Designing a nanobody against an HPt domain-containing protein

The binder covers a largely helical surface of an HPt domain-containing protein from Gammaproteobacteria, where nonpolar side chains lie alongside polar and acidic ones. All structures and outcomes here come from a structural model, so they are likely but unverified predictions.

Target sequence: MKTQICDPTILNLQILADIYGDESSETIVAALSGFYQAAKPYITALQQSFLEQDLSALSTVAHSLNGICGLTGVIRLATLCRQLEQAAKAKQKSVVSNLMAELTVHWPVLEKQLNFVLKQYGGADAEGIIC

Starting nanobody: QVQLQESGGGLVQAGGSLRLSCAASGTLLSKYDMGWYRQAPGKQREWVAGILATDRTFYADFVKGRFTISRDNAKNTVFLQMNSLKPEDTAVYYCNRLGPEALPGGVPWGKGTQVTVSS

Predicted starting complex, target first:
Amino acid sequence: MKTQICDPTILNLQILADIYGDESSETIVAALSGFYQAAKPYITALQQSFLEQDLSALSTVAHSLNGICGLTGVIRLATLCRQLEQAAKAKQKSVVSNLMAELTVHWPVLEKQLNFVLKQYGGADAEGIIC
Amino acid sequence: QVQLQESGGGLVQAGGSLRLSCAASGTLLSKYDMGWYRQAPGKQREWVAGILATDRTFYADFVKGRFTISRDNAKNTVFLQMNSLKPEDTAVYYCNRLGPEALPGGVPWGKGTQVTVSS
């Protein structure tokens, strides 16, 4: 049975509830679904910018994704975005590479946690994933 | 008040092409990151393609190479050129501003435009 508590350092529901002033399942589902739809394009743009070695584009995209993260309580992703922006502006290629490797590992974990929470609150599951 | 109007959908055979348009009022599209999403019946809306305010483009893995997003600032319009269409591309297509606009309180979604790809 899917009853595990997700890691709050990845997705903190209390921060999310505090941002929206509402702990209802409707609000939580709307905020998390919206976060995923807003974040997914920028995750892709980050990965593409890195593959193309375009640090200027990577920094711009990381900045935008960090803004989205600040509205949802995704602590580790927000930290990675801030670090990526700073390292890319400073042209620190090896630091950027290491941070992108961490993001590539972290993003699927966050996706799984999002799906777990959406299932718990909405009874629907986009992926059927257990944290 | 920002409003978005999608058009250009239709019925097309597999392998065919369509060009979708997204016209905006109440905002200048050139100032924002823009994207196309799609939603098939019973599925969640999924991101398809994006264009940054800098005109850099990027695509979901499943459509890369077949679709091209572009912007015409004089017409305040974003386009999606869709080539080599497949039946699995059948969906209602929507445009919106990327970023926090998909969060509650963002730019309202338009009605979308239906794309139906027959085998």
């Amino acid at each position: 049975m899917k009853t595990q508590i997700c890691d709050p350092t990845i997705l903190n529901l209390q921060i999310l509830a505090d941002i929206y002033g509402d702990e209802s399942s409707e609000t939580i589902v709307a905020a998390l679904s919206g976060f995923y739809q807003a974040a997914k394009p920028y995750i892709t743009a980050l990965q593409q910018s890195f593959l193309e070695q375009d640090l200027s584009a990577l920094s711009t995209v990381a900045h935008s994704l960090n803004g989205i993260c600040g509205l949802t309580g995704v602590i580790r992703l927000a930290t990675l975005c801030r670090q990526l922006e700073q390292a890319a502006k400073a042209k620190q290629k090896s630091v950027v590479s290491n941070l992108m490797a961490e993001l590539t590992v972290h993003w699927p974990v966050l996706e799984k946690q999002l799906n777990f929470v959406l299932k718990q609150y909405g009874g629907a599951d986009a992926e059927g994933i257990i944290c | 008040q920002v409003q978005l109007q999608e058009s250009g959908g239709g019925l097309v055979q597999a392998g065919g092409s369509l060009r979708l348009s997204c016209a905006a009022s109440g905002t200048l599209l050139s100032k924002y990151d823009m994207g196309w999403y799609r939603q098939a019946p019973g599925k969640q809306r999924e991101w398809v393609a994006g264009i940054l305010a800098t005109d850099r483009t990027f695509y979901a893995d499943f459509v890369k190479g077949r679709f091209t997003i572009s912007r015409d600032n004089a017409k305040n319009t974003v386009f999606l050129q869709m080539n080599s269409l497949k039946p699995e591309d059948t969906a209602v297509y929507y445009c919106n501003r990327l970023g926090p606009e998909a969060l509650p309180g963002g730019v309202p979604w338009g009605k979308g435009t239906q794309v139906t790809v027959s085998s």

Residues are numbered sequentially along each chain, not by an antibody scheme. Each trial makes a change in the binder and is compared with the reference, the best design so far, which is initially the starting nanobody.

Q: Is the p.Thr57Ser variant predicted to bind the target more strongly?

A: No, it appears comparable, and the reference stands. This CDR2 residue hydrogen-bonds to target Gln48 through its backbone. Serine keeps that bond, so threonine's extra methyl group seems dispensable.

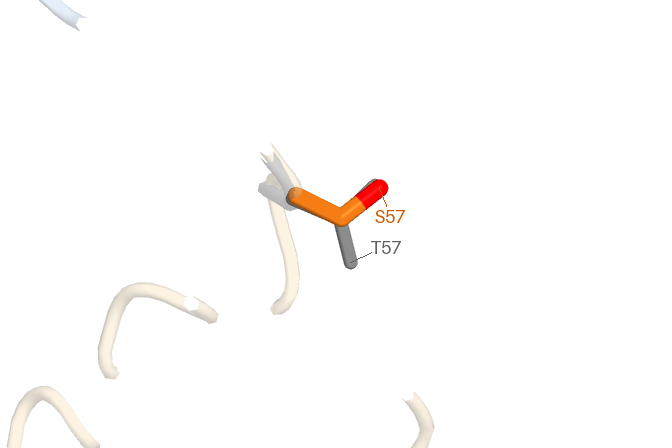
Close-up of p.Thr57Ser, with no target residue near enough to draw; in all close-ups the old side chain is gray, the new one orange and target residues blue. Throughout, dashed lines are the polar contacts of just the one model drawn; the description keeps to bonds found in a majority of the models.

Q: How would p.Asp33Met change the binder's engagement with the target?

A: It is predicted to weaken engagement greatly and is dropped. Asp33, in CDR1, rests against target Tyr42 and hydrogen-bonds to it. With methionine the binder has no reliable placement, perhaps because a greasy side chain cannot replace a carboxylate as the tyrosine's partner.

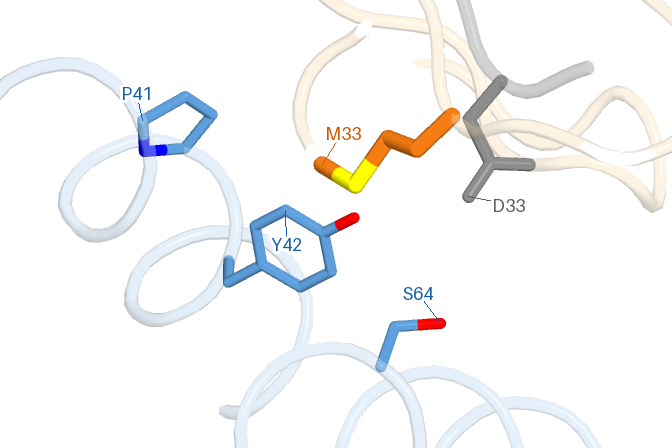
The p.Asp33Met change with target Pro41, Tyr42 and Ser64.

Q: Is the p.Asp33Arg variant expected to bind less or more avidly than the reference?

A: Far less avidly, so Asp33 stays. No dependable arrangement replaces the contact with target Tyr42. Arginine can form hydrogen bonds, but it is a long, positive donor, whereas aspartate is a short, negative acceptor.

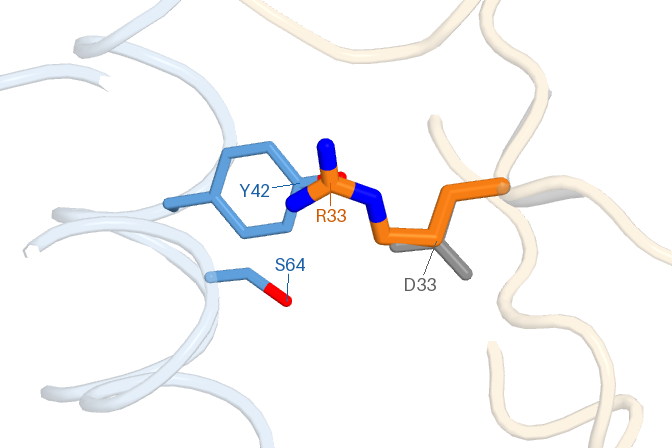
The p.Asp33Arg variant laid onto the reference's pose, with target Tyr42 and Ser64.

Q: Would p.Arg56Glu tighten or loosen the modelled grip on the target?

A: Loosen it sharply, and it is set aside. Arg56, in CDR2, forms salt bridges with target Glu52 and Asp54 and leans on Ala57. With glutamate the binder's position becomes uncertain, plausibly because a negative charge now faces an acidic patch.

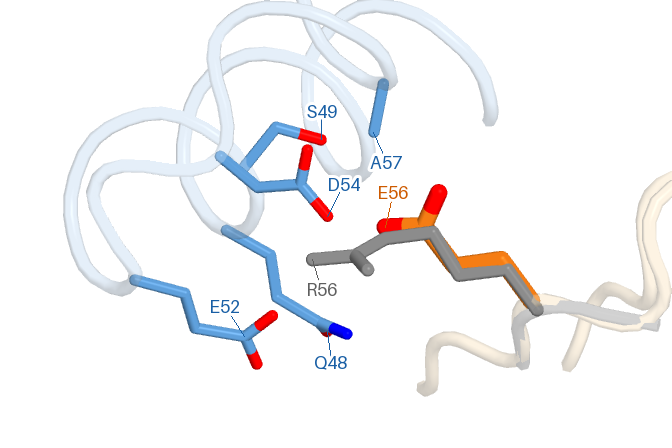
The p.Arg56Glu variant laid onto the reference's pose, with target Gln48, Ser49, Glu52, Asp54 and Ala57.

Q: What is the predicted consequence of p.Thr57Phe for target engagement?

A: Probably no change, and threonine remains. The backbone bond to target Gln48 no longer holds, and the phenylalanine ring finds no lasting partner. That bond apparently contributes little.

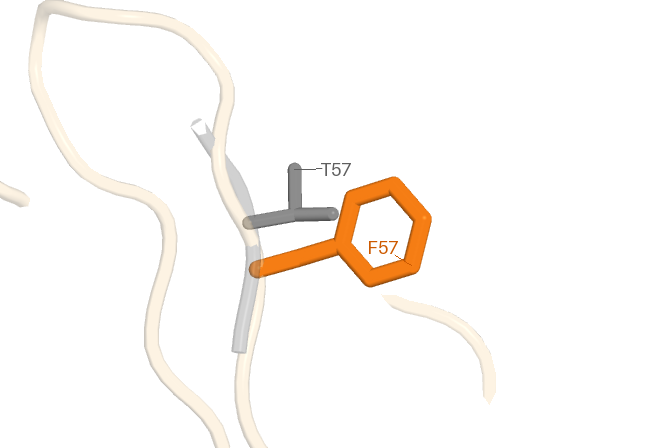
The p.Thr57Phe change, with no target residue close enough to show.

Q: What is the computed net effect on binding when the reference is altered by p.Pro104Phe?

A: Essentially none, so it is not kept. Pro104, in CDR3, lies against target Ala30 and Ala31, while phenylalanine meets Leu71 instead. Binder Tyr37 also loses its hydrogen bond to the backbone of target Gln37. The gain and losses may offset each other.

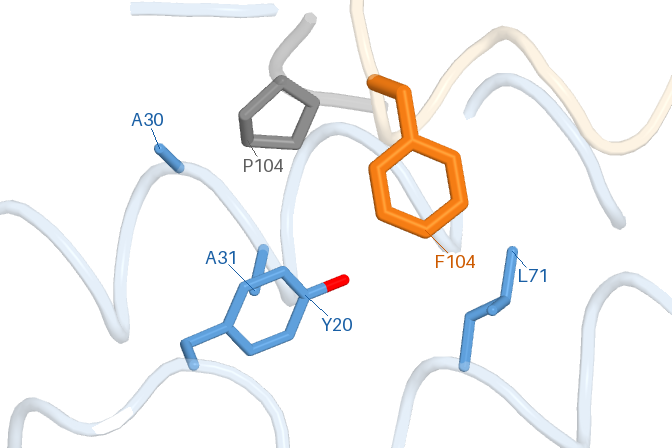
The p.Pro104Phe change with target Tyr20, Ala30, Ala31 and Leu71.

Q: Is the p.Tyr59Phe variant predicted to bind more strongly?

A: No, it appears comparable and is not adopted. Tyr59, in CDR2, only grazes target Thr44, as does phenylalanine. The hydroxyl seems to have no role at the interface.

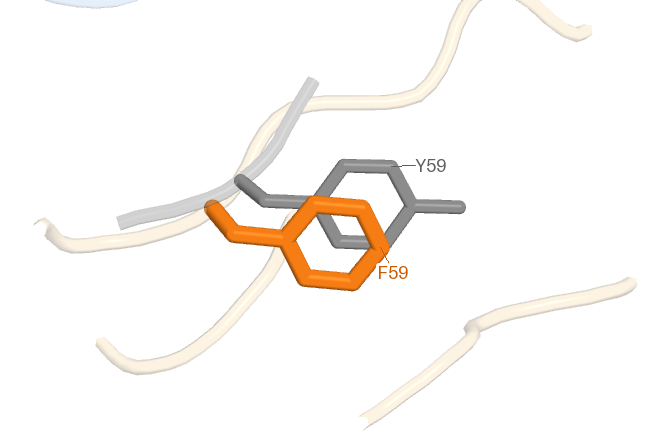
The p.Tyr59Phe change, with no target residue within drawing range.

Q: How would p.Tyr59Leu change engagement with the target?

A: It leaves predicted engagement about the same, and the reference holds. Leucine brushes target Thr44 as lightly as tyrosine does, suggesting that the aromatic ring is also unnecessary.

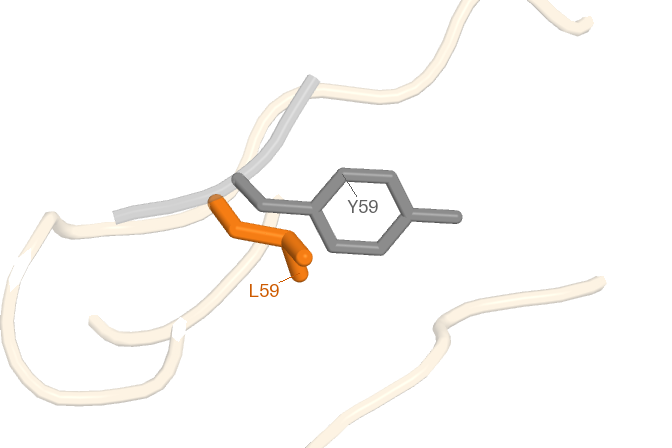
The p.Tyr59Leu change, shown without target residues because none is near enough.

Q: Is the p.Arg56Ala variant expected to bind less or more avidly than the reference?

A: Less avidly, and it is discarded. Alanine gives up the salt bridges to target Glu52 and Asp54 and the contact with Ala57, forming nothing durable in return. The setback is smaller than with glutamate, consistent with losing attraction without adding repulsion.

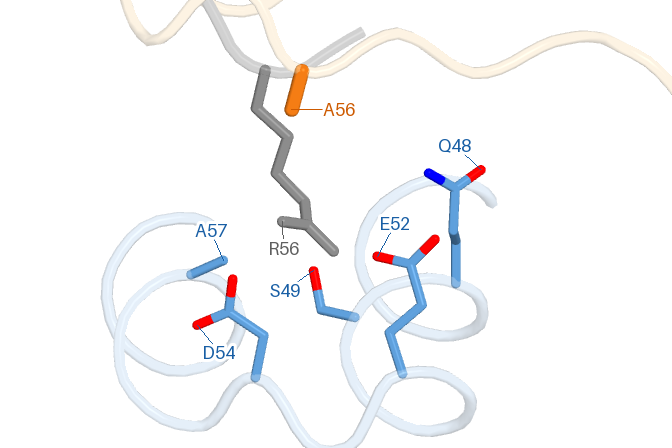
The p.Arg56Ala change with target Gln48, Ser49, Glu52, Asp54 and Ala57.

Q: Would p.Leu98Lys tighten or loosen the modelled grip?

A: Loosen it greatly, so leucine stays. Leu98, in CDR3, nestles against the rings of target Pro41 and Tyr42. The lysine variant cannot be placed with confidence, probably because burying a charge against those rings is costly.

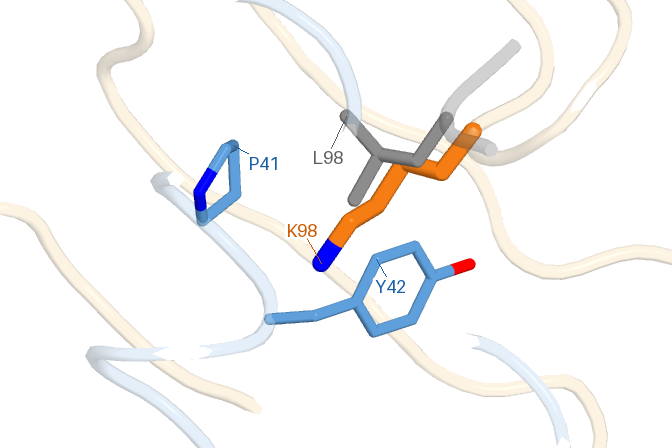
The p.Leu98Lys change with target Pro41 and Tyr42.

Q: What is the predicted consequence of p.Asp33Tyr for engagement?

A: Probably much weaker engagement, and the change is rejected. Aspartate's hydrogen bond to target Tyr42 gives way to an uncertain complex. Tyrosine offers a hydroxyl, but on a bulky, neutral ring that may be a poor stand-in for a compact carboxylate.

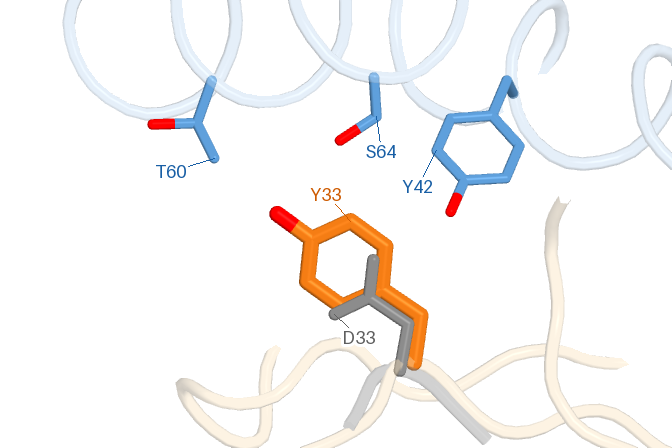
The p.Asp33Tyr change with target Tyr42, Thr60 and Ser64.

Q: What is the computed net effect on binding of p.Pro100Ile?

A: A net gain, and this variant becomes the reference. Pro100, in CDR3, only skims target Ile68 and Leu71, whereas isoleucine sits firmly against both. Its branched hydrocarbon side chain likely suits this nonpolar patch. The gain comes even though binder Tyr37 loses its bond to the backbone of target Gln37, and binder Leu103 loses contact with target Phe35 and Leu71.

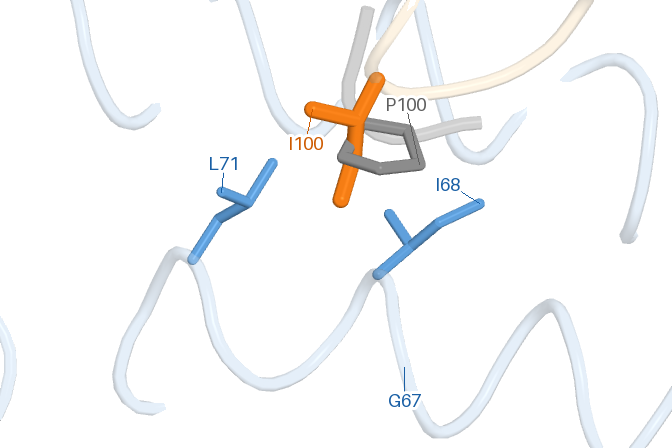
The p.Pro100Ile change with target Gly67, Ile68 and Leu71.

Q: Is the p.Asp33Ser variant predicted to bind more strongly than the reference?

A: No, it appears to bind far more weakly, so Asp33 is retained. The contact with target Tyr42 again gives way to an unreliable placement. Because serine is small, crowding cannot explain every loss here. All the replacements lack the carboxylate, which is probably what matters.

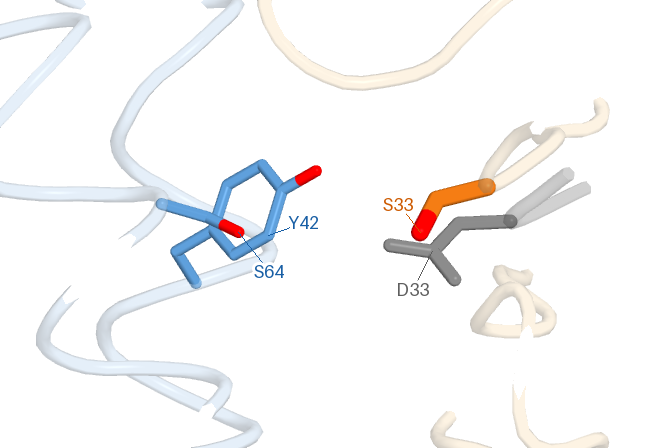
The p.Asp33Ser change with target Tyr42 and Ser64.

Q: How would p.Tyr59Val change engagement with the target?

A: Predicted engagement is essentially unchanged, and tyrosine stays. In this reference Tyr59 grazes target Thr44 and Gln48, while valine grazes only Thr44. Such faint contacts seem to count for little.

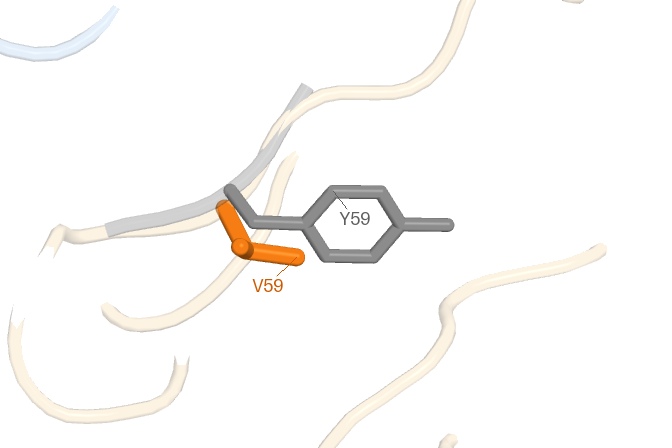
The p.Tyr59Val change, with no target residue close enough to appear.

Q: Is the p.Arg56Tyr variant expected to bind less or more avidly than the reference?

A: More avidly, and it becomes the reference, carrying Ile100 forward. The salt bridges to target Glu52 and Asp54 disappear. Instead, tyrosine hydrogen-bonds to Gln48, Glu52 and the backbone of Ser49, and lies against Ser49, Glu52 and Ala57. Elsewhere, binder Phe58 loses contact with target Thr44, and binder Ile100 with target Ile68. Positive charge is evidently not required at position 56. Taken with alanine and glutamate, this suggests that the site favors a large hydrogen-bond donor without negative charge.

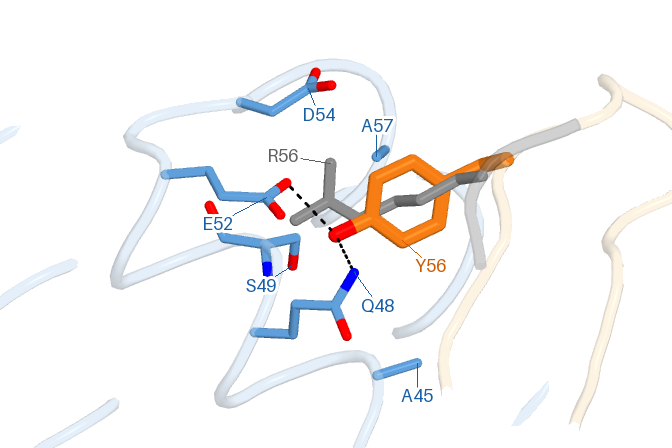
The p.Arg56Tyr change with target Ala45, Gln48, Ser49, Glu52, Asp54 and Ala57.

Q: Would p.Val107Ile tighten or loosen the modelled grip?

A: Likely neither, and it is not carried forward. Neither side chain at this CDR3 position stays in contact with the target. Binder Glu101 newly meets target Gly34 and Gln37, without evident benefit.

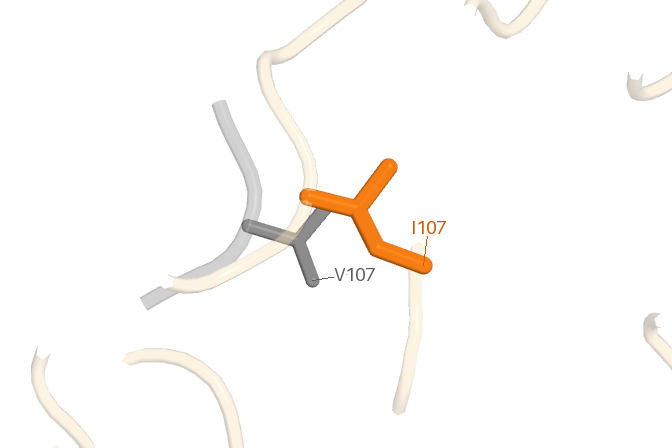
The p.Val107Ile change, with no target residue near enough to draw.

Q: What is the predicted consequence of p.Asp55Gly for engagement?

A: Probably no change, so the reference stands. Although this CDR2 position neighbors binder Tyr56, neither aspartate nor glycine has a lasting target partner there. Removing the side chain appears to cost nothing.

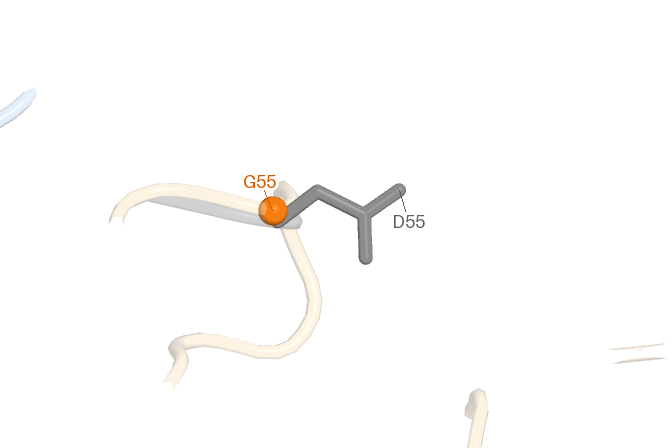
The p.Asp55Gly change, with no target residue within drawing range.

Q: What is the computed net effect on binding when the present reference is altered by p.Thr57Ser?

A: No appreciable effect, and threonine remains. The backbone bond to target Gln48 persists. Binder Leu52 gains contact with target Thr60 and binder Ile100 regains target Ile68, while binder Tyr56 no longer rests against target Glu52. These shifts may cancel out.

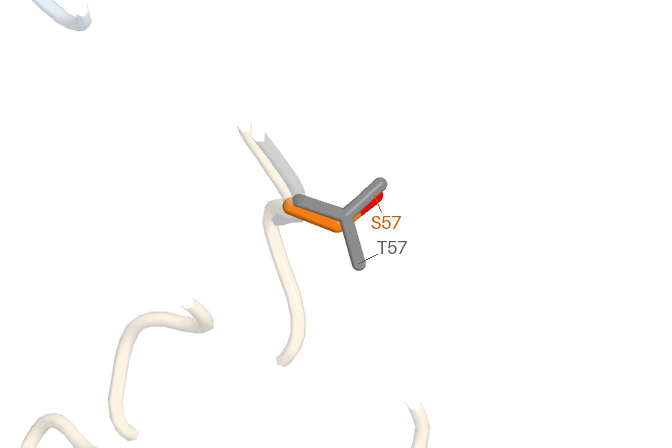
The p.Thr57Ser change in the later reference, with no target residue close enough to show.

The best design overall is p.Arg56Tyr+p.Pro100Ile, which is predicted to bind far better than the starting nanobody and has a confidently modelled interface.

Final sequence: QVQLQESGGGLVQAGGSLRLSCAASGTLLSKYDMGWYRQAPGKQREWVAGILATDYTFYADFVKGRFTISRDNAKNTVFLQMNSLKPEDTAVYYCNRLGIEALPGGVPWGKGTQVTVSS

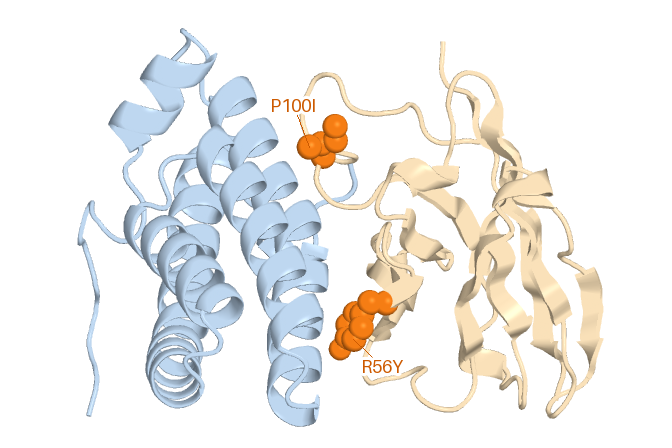
The whole final complex, with the target pale blue, the binder pale orange and the side chains that differ from the start as orange spheres.

The predictions favor a binder anchored on target Pro41 and Tyr42, with aspartate at binder position 33 to hydrogen-bond to the tyrosine and a nonpolar leucine at 98 to cover both rings. At 56 they favor tyrosine, which combines hydrogen bonds with close packing around target Gln48, Ser49, Glu52 and Ala57. At 100 they favor isoleucine over proline, although its contacts with target Ile68 and Leu71 are not firm in the final model.

Binder Trp47 and Phe58 also cover target Pro41, binder Ala102 and Leu103 meet target Gly34, and binder Gln44 hydrogen-bonds to the backbone of target Gly128, but no trial tests these residues. Binder positions 55, 57, 59, 104 and 107 tolerate the changes tried without gaining from them. The predictions argue against replacing Asp33, putting a charge such as lysine's at 98, or making position 56 acidic or very small.